# Reshaping a nanobody against a putative acetyltransferase

The starting design is a nanobody (VHH) modelled against a putative acetyltransferase from Eubacteriales, of which the target sequence may be a single domain.

Target sequence: MEFRYEAERIYLTDDHGRMAAEITFHQRSDRAMSIDHTYVSPELQGRGVAADLVKAAADRFRARGLKAVPVCSYAVKWFAQHPEEQDLLKNPSV

Starting nanobody: QVQLVESGGGLVQAGGSLRLSCAASGFTSEILLMAWYRQAPGKEREWVAAIITDNGQTKYADSVKGRFTISRDNAKNTVYLQMNSLKPEDTAVYYCYVYTDEVYWGQGTQVTVSA

Structure prediction before any mutation:
């Protein structure tokens, strides 16, 4: 499965070139990426695609020295289930 | 007022045991995960152990599997780290960690393991 990468999303297309799954995010002013939305088409559901998208986004942010702020509920739950990835989460300013 | 209060650190000989505690209070959001991290001098902070609160599942870093046990007192939002068969390389400041959809860190408790 080959993800395509843009500045503010990672996505897949189907055999007809239609978007079939995506994760979207935007950079905040504090060097953190807000993870805003995940979508997986019905044809791809149950195959772990959403988890793969969050992992791909996390890997990309880590490589660029950015932190993550999970906003979409899937991403919040994904990080709650992956303690080894929790170090990527933005620590709130004190 | 969210508070995370660690206790139980200290000096112990290699092969010994310590039990860390972290009392969590003041949370208004659901706690999703409680964990321990550690930071040795000159190294980056690393994850040690976690408990996922909705199902009680525990997870461990490879370096501590079989030696450390994380547990939780559900009634008091207190998380424990039982550390057995301690080694000098376990020497670090140990931090309590809570995730709700935001992250919270304790102040840390020193663990020193002498040869």
């Amino acid at each position: 499965m080959e993800f395509r990468y843009e500045a503010e999303r990672i996505y897949l297309t189907d055999d007809h070139g239609r978007m079939a799954a995506e994760i979207t995010f935007h950079q905040r002013s504090d060097r953190a990426m807000s993870i805003d939305h995940t979508y997986v088409s019905p044809e791809l559901q149950g195959r772990g695609v959403a988890a793969d998208l969050v992992k791909a986004a996390a890997d990309r942010f880590r490589a660029r020295g950015l932190k993550a702020v999970p906003v979409c509920s899937y991403a919040v739950k994904w990080f709650a289930q992956h303690p080894e990835e929790q170090d990527l989460l933005k620590n709130p300013s004190v | 007022q969210v508070q995370l209060v660690e206790s139980g650190g200290g000096l112990v000989q290699a092969g010994g045991s310590l039990r860390l505690s972290c009392a969590a209070s003041g949370f208004t959001s659901e706690i999703l995960l409680m964990a321990w991290y550690r930071q040795a001098p000159g190294k980056e902070r690393e994850w040690v152990a976690a408990i996922i609160t909705d199902n009680g599942q525990t997870k461990y870093a490879d370096s501590v599997k079989g030696r450390f046990t994380i547990s939780r007192d559900n009634a008091k939002n207190t998380v424990y780290l039982q550390m057995n068969s301690l080694k000098p390389e376990d020497t670090a400041v140990y931090y309590c960690y809570v995730y709700t959809d935001e992250v919270y860190w304790g102040q840390g408790t020193q663990v020193t393991v002498s040869a």

Numbering runs sequentially along each chain, without an antibody numbering scheme. Every structure here, and every gain, loss or neutral result, is a computational estimate rather than a measurement.

The nanobody sits on a largely helical stretch of the target and the loop after it. Leu32 and Leu33 of CDR1 rest on target Ala80. Leu33, framework Trp47, and Ala50 and Lys59 of CDR2 gather around target Pro83, with Ile52 against target Gln81. From CDR3, Tyr97 hydrogen-bonds to target Gln86, Tyr99 lies along the helical surface, and Val103 reaches the loop.

Each candidate is compared with the parent sequence, the best design up to that point. Replacements are always in the nanobody.

## Leu33 to Val

What happens when Leu33 in CDR1 becomes Val?

Prediction: The candidate scores far below the parent sequence. Leu33 rests on target Ala80 and Pro83, whereas with Val the complex cannot be modelled reliably. The shorter side chain, branched close to the backbone, may fail to reach that surface. Leu stays.

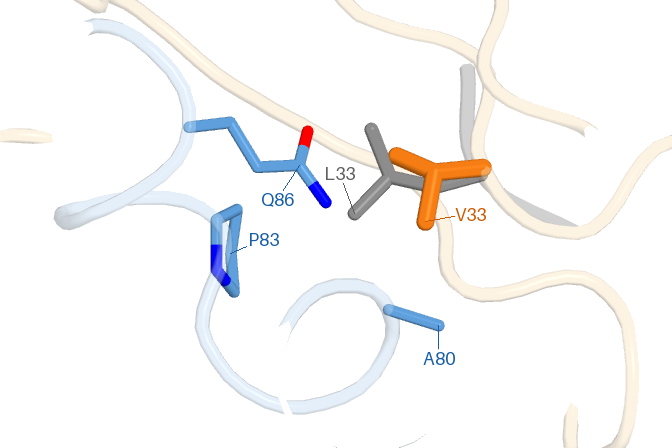
Leu33 to Val beside target Ala80, Pro83 and Gln86, with the old side chain gray, the new one orange and target residues blue. In every panel, a dashed line is a polar contact in that particular model; the discussion ignores those that don't recur across predictions.

## Asp101 to Gly

How does the design respond to Gly in place of Asp101 in CDR3?

Prediction: It outperforms the parent sequence in silico. Asp101 presses against target Val76, while Gly only grazes Val76 and Pro70. Removing a charge from a nonpolar surface may help, as may a freer backbone turn. Gly101 is carried forward.

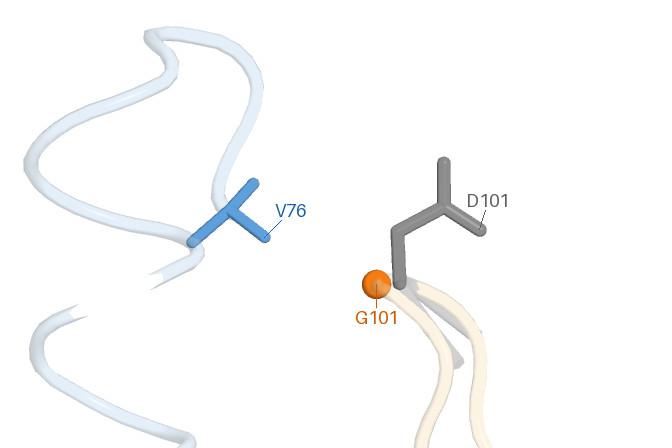
Asp101 to Gly beside target Val76.

## Leu33 to Ser, Tyr97 to Met and Val103 to Leu

What follows from combining Leu33 to Ser, Tyr97 to Met and Val103 to Leu?

Prediction: The combination scores below the parent sequence and is dropped. Ser33 trades nonpolar contact with target Ala80 and Pro83 for a hydrogen bond to Gln86. Met97 loses Tyr's hydrogen bond and only brushes Gln86, and Leu103 keeps target Leu89 but loses Asn91 and Pro92. The nanobody's Tyr99 also leaves Gln86. The interface thins in several places, so no single replacement can be blamed.

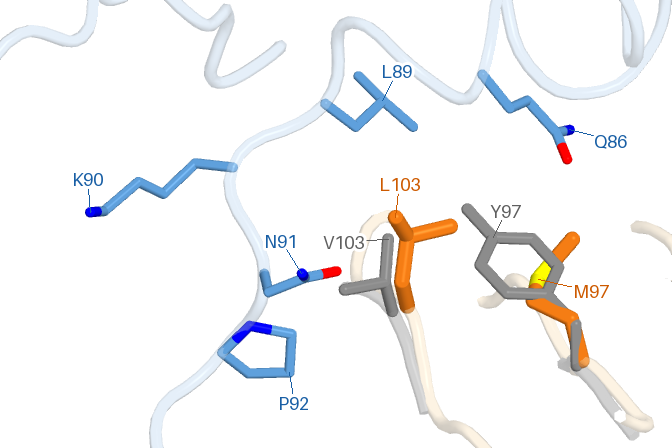
Val103 to Leu and Tyr97 to Met near target Gln86, Leu89 and Pro92.

## Tyr99 to His

What does His do in place of Tyr99 in CDR3?

Prediction: This replacement is predicted to be severely damaging and is discarded. Tyr99 lies against target Val76, Phe79, Ala80, Gln86 and Leu89, and hydrogen-bonds to the Val76 backbone. With His, no dependable placement emerges. A smaller, more polar ring probably suits this mostly hydrophobic pocket poorly.

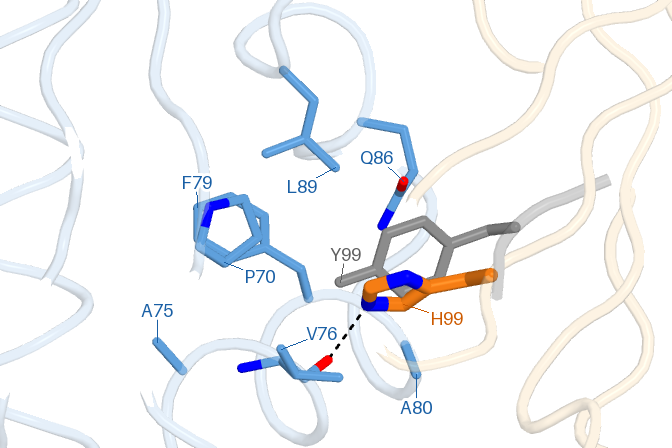
Tyr99 to His among target Val76, Phe79, Ala80, Gln86 and Leu89.

## Tyr99 to Phe

And if Tyr99 becomes Phe?

Prediction: The candidate scores about level with the parent sequence. Phe loses the hydrogen bond to target Val76 but lies against the same residues, and framework Tyr37 gains a hydrogen bond to the backbone of target Pro83. The ring appears to matter more than its hydroxyl. With no clear gain, Tyr stays.

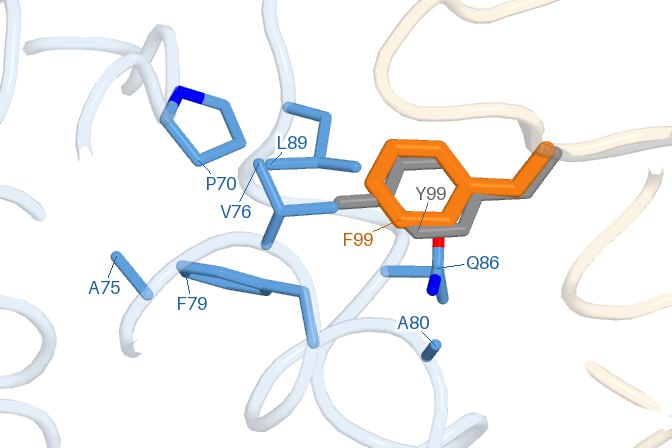
Tyr99 to Phe among target Val76, Phe79, Ala80, Gln86 and Leu89.

## Lys59 to Phe, Tyr99 to Met and Val103 to Asp

How do Lys59 to Phe, Tyr99 to Met and Val103 to Asp fare together?

Prediction: They underperform badly in silico, and none is kept. The binding arrangement becomes uncertain. Phe cannot reproduce Lys59's hydrogen bond to the backbone of target Gln81, Met lacks the ring at 99, and Asp brings charge where Val meets target Leu89 and Pro92. Any of these could contribute.

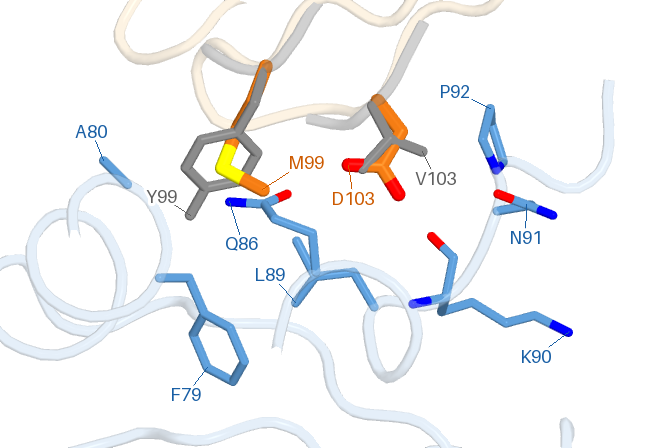
Tyr99 to Met and Val103 to Asp, overlaid on the parent's pose, near target Phe79, Leu89 and Pro92.

## Tyr99 to Ile

Where does Ile in place of Tyr99 leave the design?

Prediction: Far below the parent sequence, which stands. The nanobody no longer has a trustworthy position on the target. Hydrophobicity alone seems insufficient, since a short, branched chain is unlikely to span target Phe79, Ala80 and Leu89 as a flat ring does.

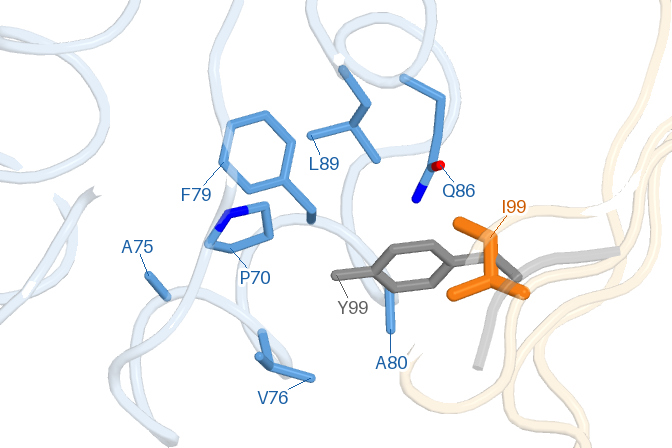
Tyr99 to Ile, overlaid on the parent's pose, among target Phe79, Ala80 and Leu89.

## Val103 to Pro

What is the effect of turning Val103 in CDR3 into Pro?

Prediction: The replacement is predicted to be advantageous, and Pro103 joins the parent sequence. Pro keeps Val's contacts with target Leu89 and Pro92 but gives up Asn91. Elsewhere, Leu33 shifts from target Ala80 to Gln86, and Tyr37 hydrogen-bonds to the backbone of target Pro83. Proline may stiffen CDR3 in a useful shape while still offering a nonpolar surface.

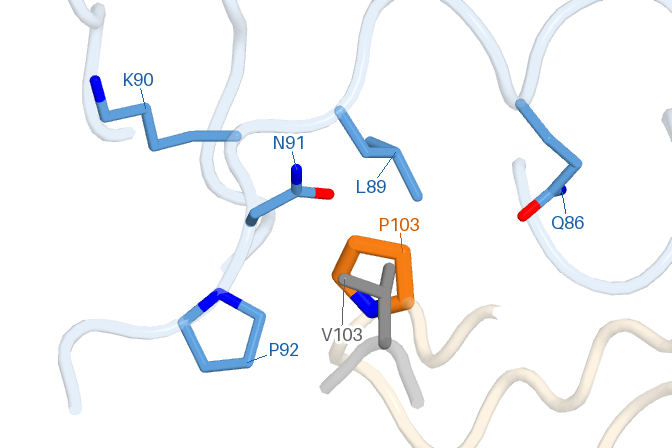
Val103 to Pro beside target Leu89, Asn91 and Pro92.

## Leu32 to Val

What comes of shortening Leu32 in CDR1 to Val?

Prediction: The candidate scores below the parent sequence, so Leu remains. Leu32 rests on target Ala80, which Val only skims. Neighbouring Leu33 picks up Ala80 but loses target Pro83 and Gln86, suggesting that the cost comes partly from a shift in how CDR1 sits.

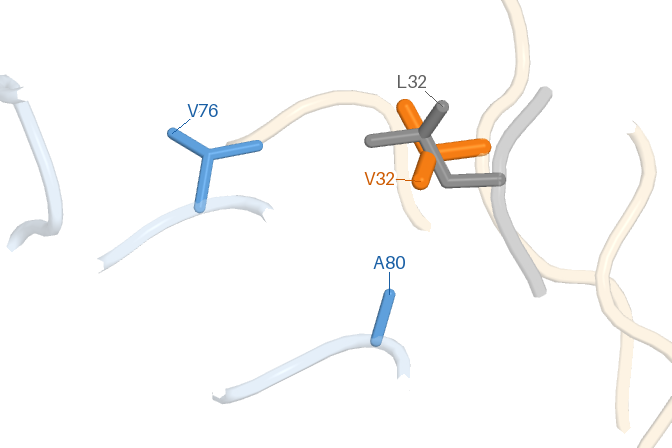
Leu32 to Val beside target Val76 and Ala80.

## Leu33 to Phe, Lys59 to Pro and Tyr97 to Phe

What if Leu33 becomes Phe, Lys59 becomes Pro and Tyr97 becomes Phe?

Prediction: The set is predicted to be highly damaging and is rejected. No reliable complex forms in the model. Phe33 adds bulk where Leu meets target Pro83 and Gln86, while Pro59 and Phe97 remove the groups that hydrogen-bond to target Gln81 and Gln86. These effects cannot be separated.

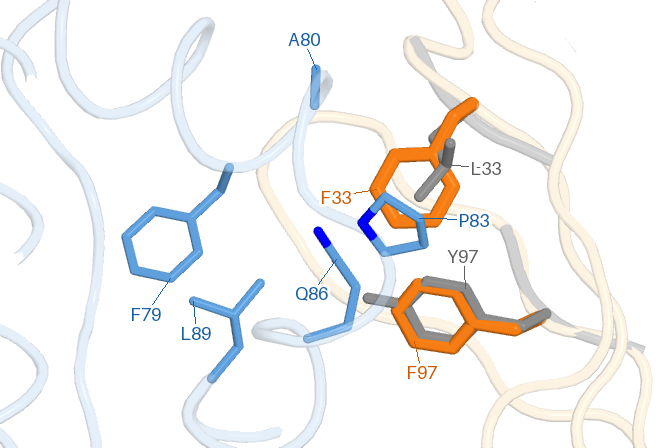
Leu33 to Phe and Tyr97 to Phe, overlaid on the parent's pose, near target Pro83 and Gln86.

## Leu32 to His, Tyr99 to Gly and Pro103 to Asp

How does a candidate with Leu32 to His, Tyr99 to Gly and Pro103 to Asp compare?

Prediction: It falls far below the parent sequence and is set aside. Its placement is unresolved. Gly removes the ring beside target Phe79, while His32 and Asp103 put polar groups where nonpolar ones meet target Ala80, Leu89 and Pro92. The lost ring is a plausible cause, though it is not isolated here.

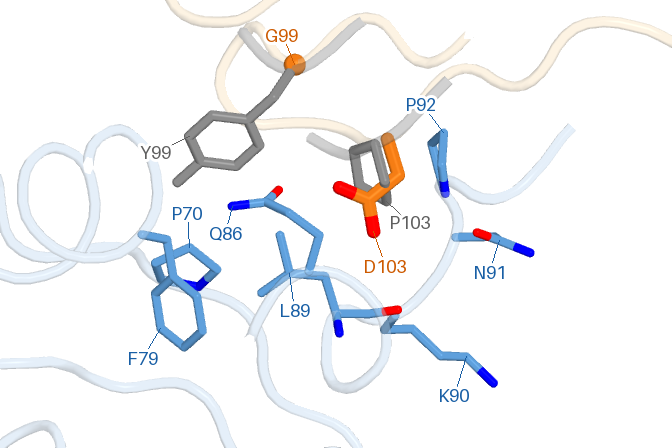
Tyr99 to Gly and Pro103 to Asp, overlaid on the parent's pose, near target Phe79, Leu89 and Pro92.

## Leu33 to Tyr, Ala50 to Arg and Tyr99 to Leu

What results from Leu33 to Tyr, Ala50 to Arg and Tyr99 to Leu?

Prediction: This candidate strongly underperforms in silico, leaving the parent sequence unchanged. The model offers no firm binding arrangement. Leu33 and Ala50 both touch target Pro83, so enlarging them may crowd it, while Leu99 may underfill the pocket at target Phe79.

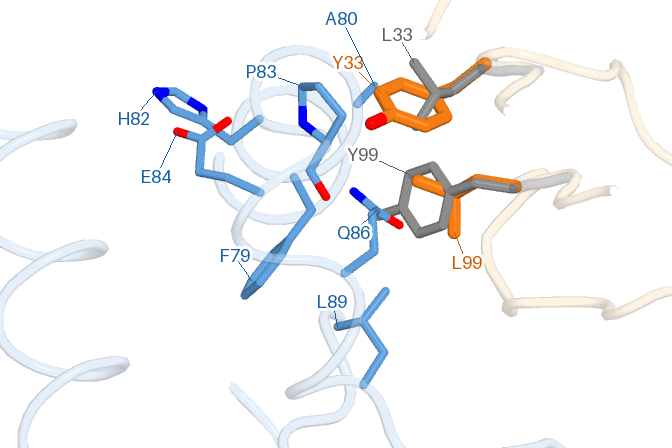
Tyr99 to Leu and Leu33 to Tyr, overlaid on the parent's pose, near target Phe79, Pro83 and Gln86.

## Glu102 to Lys

What does reversing a CDR3 charge, Glu102 to Lys, do?

Prediction: The replacement is predicted to be tolerated, with little change either way. Glu only brushes target Pro92, and Lys makes no consistent contact, so charge seems to matter little at this edge. The parent sequence keeps Glu.

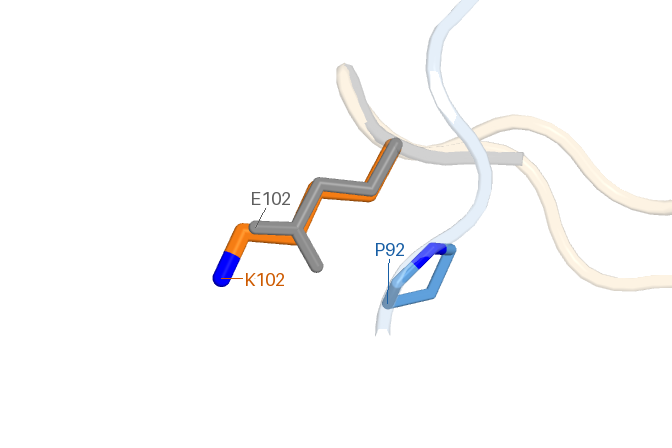
Glu102 to Lys near target Pro92.

## Leu33 to Trp

How does Trp fare in place of Leu33?

Prediction: It scores far below the parent sequence and is not kept. Leu fits against target Pro83 and Gln86, but with Trp the nanobody cannot be placed with confidence. Taken with the Val result, this suggests a space selective for both size and shape.

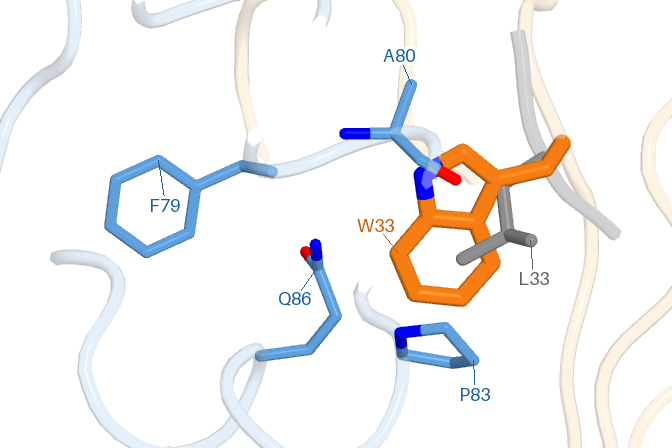
Leu33 to Trp beside target Ala80, Pro83 and Gln86.

## Leu33 to Phe, Gln57 to His and Tyr99 to Ser

What happens with Leu33 to Phe, Gln57 to His and Tyr99 to Ser together?

Prediction: The combination is predicted to be very damaging and is dropped. No credible complex emerges. Gln57 in CDR2 only grazes target Gln81, so suspicion falls more on added bulk beside target Pro83 and the missing ring beside Phe79, without singling out either.

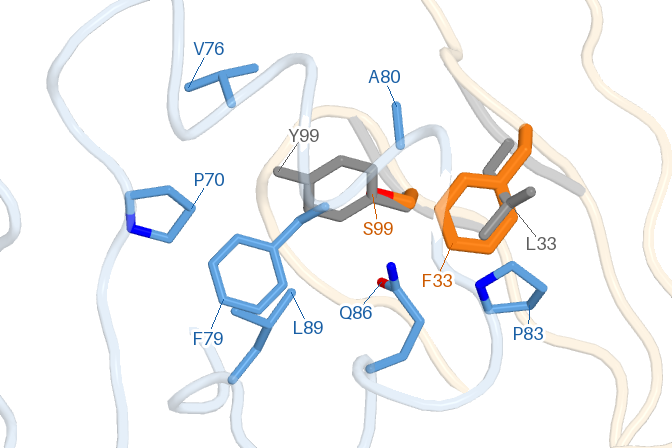
Tyr99 to Ser and Leu33 to Phe, overlaid on the parent's pose, near target Phe79, Pro83 and Gln86.

## Ser29 to Asn, Tyr97 to Leu and Glu102 to Lys

What follows from Ser29 to Asn, Tyr97 to Leu and Glu102 to Lys?

Prediction: The candidate outperforms the parent sequence by a wide margin in silico, and all three replacements are carried forward. Position 29 in CDR1 has no lasting target contact before or after. Leu97 still touches target Gln86, without Tyr's hydrogen bond, and Lys102 now lies against target Pro92. Leu32 leaves target Ala80, while framework Tyr37 gains hydrogen bonds to the backbone of target Glu84, Gln86 and Asp87. The nanobody seems to settle differently, though this candidate alone cannot show which replacement is responsible.

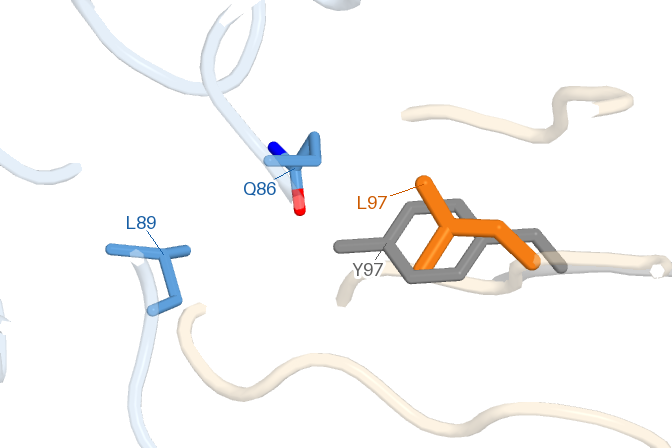
Tyr97 to Leu beside target Gln86 and Leu89.

## Leu97 to Tyr

What if Leu97 returns to Tyr, with Asn29 and Lys102 still in place?

Prediction: The reversal scores far below the parent sequence, so Leu97 stays. Tyr regains its hydrogen bond to target Gln86 and Leu32 returns to target Ala80, but Tyr37 loses its bonds to the backbone of Glu84, Gln86 and Asp87. This isolates position 97 as important to the preceding gain. Leu probably leaves room for Tyr37 to approach the target, so a side chain that makes its own hydrogen bond can still obstruct more useful ones.

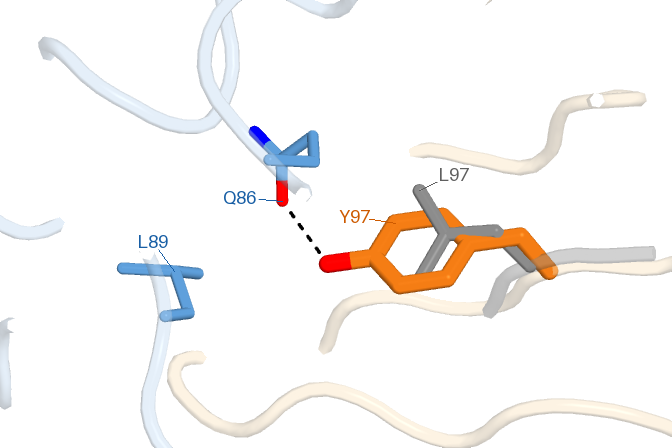
Leu97 to Tyr beside target Gln86 and Leu89.

## Tyr99 to Thr

How does this parent sequence respond to Thr in place of Tyr99?

Prediction: The replacement is predicted to be strongly damaging, and Tyr is retained. Thr hydrogen-bonds to target Gln86 but loses the bond to Val76 and the ring's contact with Phe79, Ala80 and Leu89. Leu32 gains target Ala80 and Pro103 gains target Asn91, yet these additions apparently cannot make up for an underfilled pocket.

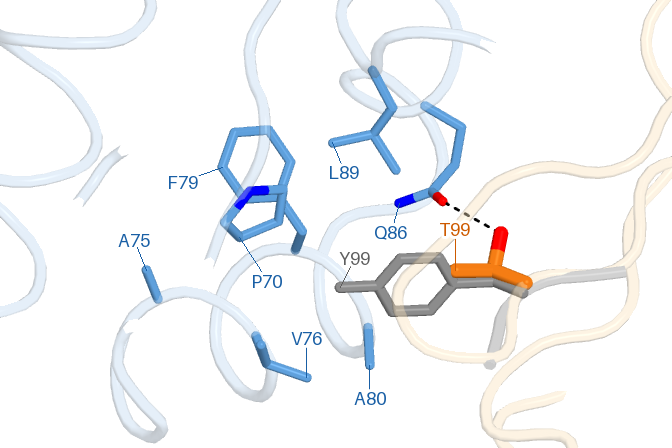
Tyr99 to Thr among target Val76, Phe79, Ala80, Gln86 and Leu89.

## Leu33 to Tyr

What does Leu33 to Tyr do on its own?

Prediction: It underperforms markedly in silico and is discarded. Tyr keeps the contacts Leu now has with target Ala80, Pro83 and Gln86, and adds a hydrogen bond to Gln86. However, Tyr37 loses its bonds to the backbone of target Glu84, Gln86 and Asp87. As at position 97, the larger ring may hold Tyr37 away from the target.

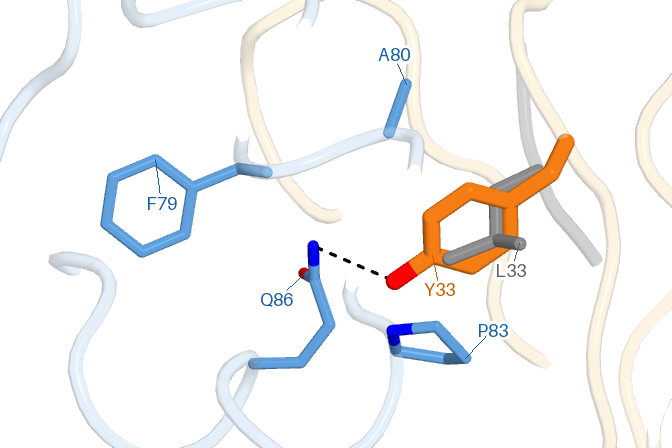
Leu33 to Tyr beside target Ala80, Pro83 and Gln86.

## The resulting design and what this target favors

The best design carries Ser29 to Asn, Tyr97 to Leu, Asp101 to Gly, Glu102 to Lys and Val103 to Pro. It scores far above the starting nanobody, and its interface is predicted with confidence.

Final nanobody: QVQLVESGGGLVQAGGSLRLSCAASGFTNEILLMAWYRQAPGKEREWVAAIITDNGQTKYADSVKGRFTISRDNAKNTVYLQMNSLKPEDTAVYYCLVYTGKPYWGQGTQVTVSA

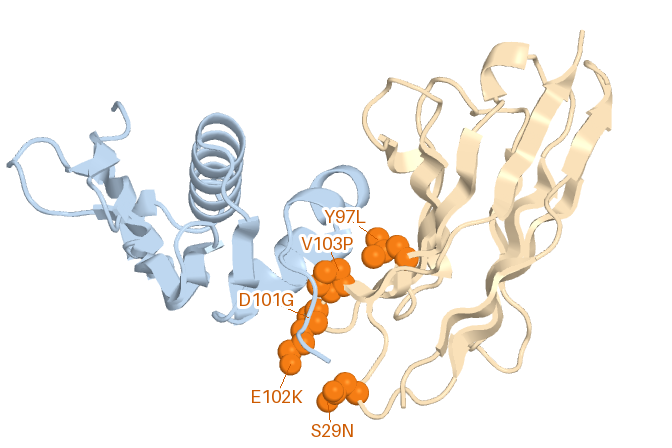
The whole final complex, with the target pale blue, the nanobody pale orange and side chains that differ from the start as orange spheres.

The predictions favor a six-membered aromatic ring at nanobody position 99, Tyr or Phe, against target Phe79, Ala80, Gln86 and Leu89. They favor Leu at 33, over target Ala80, Pro83 and Gln86, and Leu at 97, which appears to let framework Tyr37 hydrogen-bond to the target backbone at Pro83, Glu84, Gln86 and Asp87.

In CDR3 they also favor Gly over Asp at 101, near target Val76, and Pro over Val at 103, against the Leu89 to Pro92 loop. Lys102 and Tyr104 touch target Pro92, and framework Trp105 hydrogen-bonds to target Asn91. Trp47, Ala50, Ile52 and Lys59 support the interface from target Gln81 to Glu84, though none is tested alone. Any separate benefit of Asn29 or Lys102 remains unshown.

The predictions disfavor His or non-aromatic side chains at 99, Val at 32 or 33, and bulky rings at 33 or Tyr at 97. Above all, they argue against buying a hydrogen bond to target Gln86 at the cost of the ring at 99 or of Tyr37's hold on the target backbone.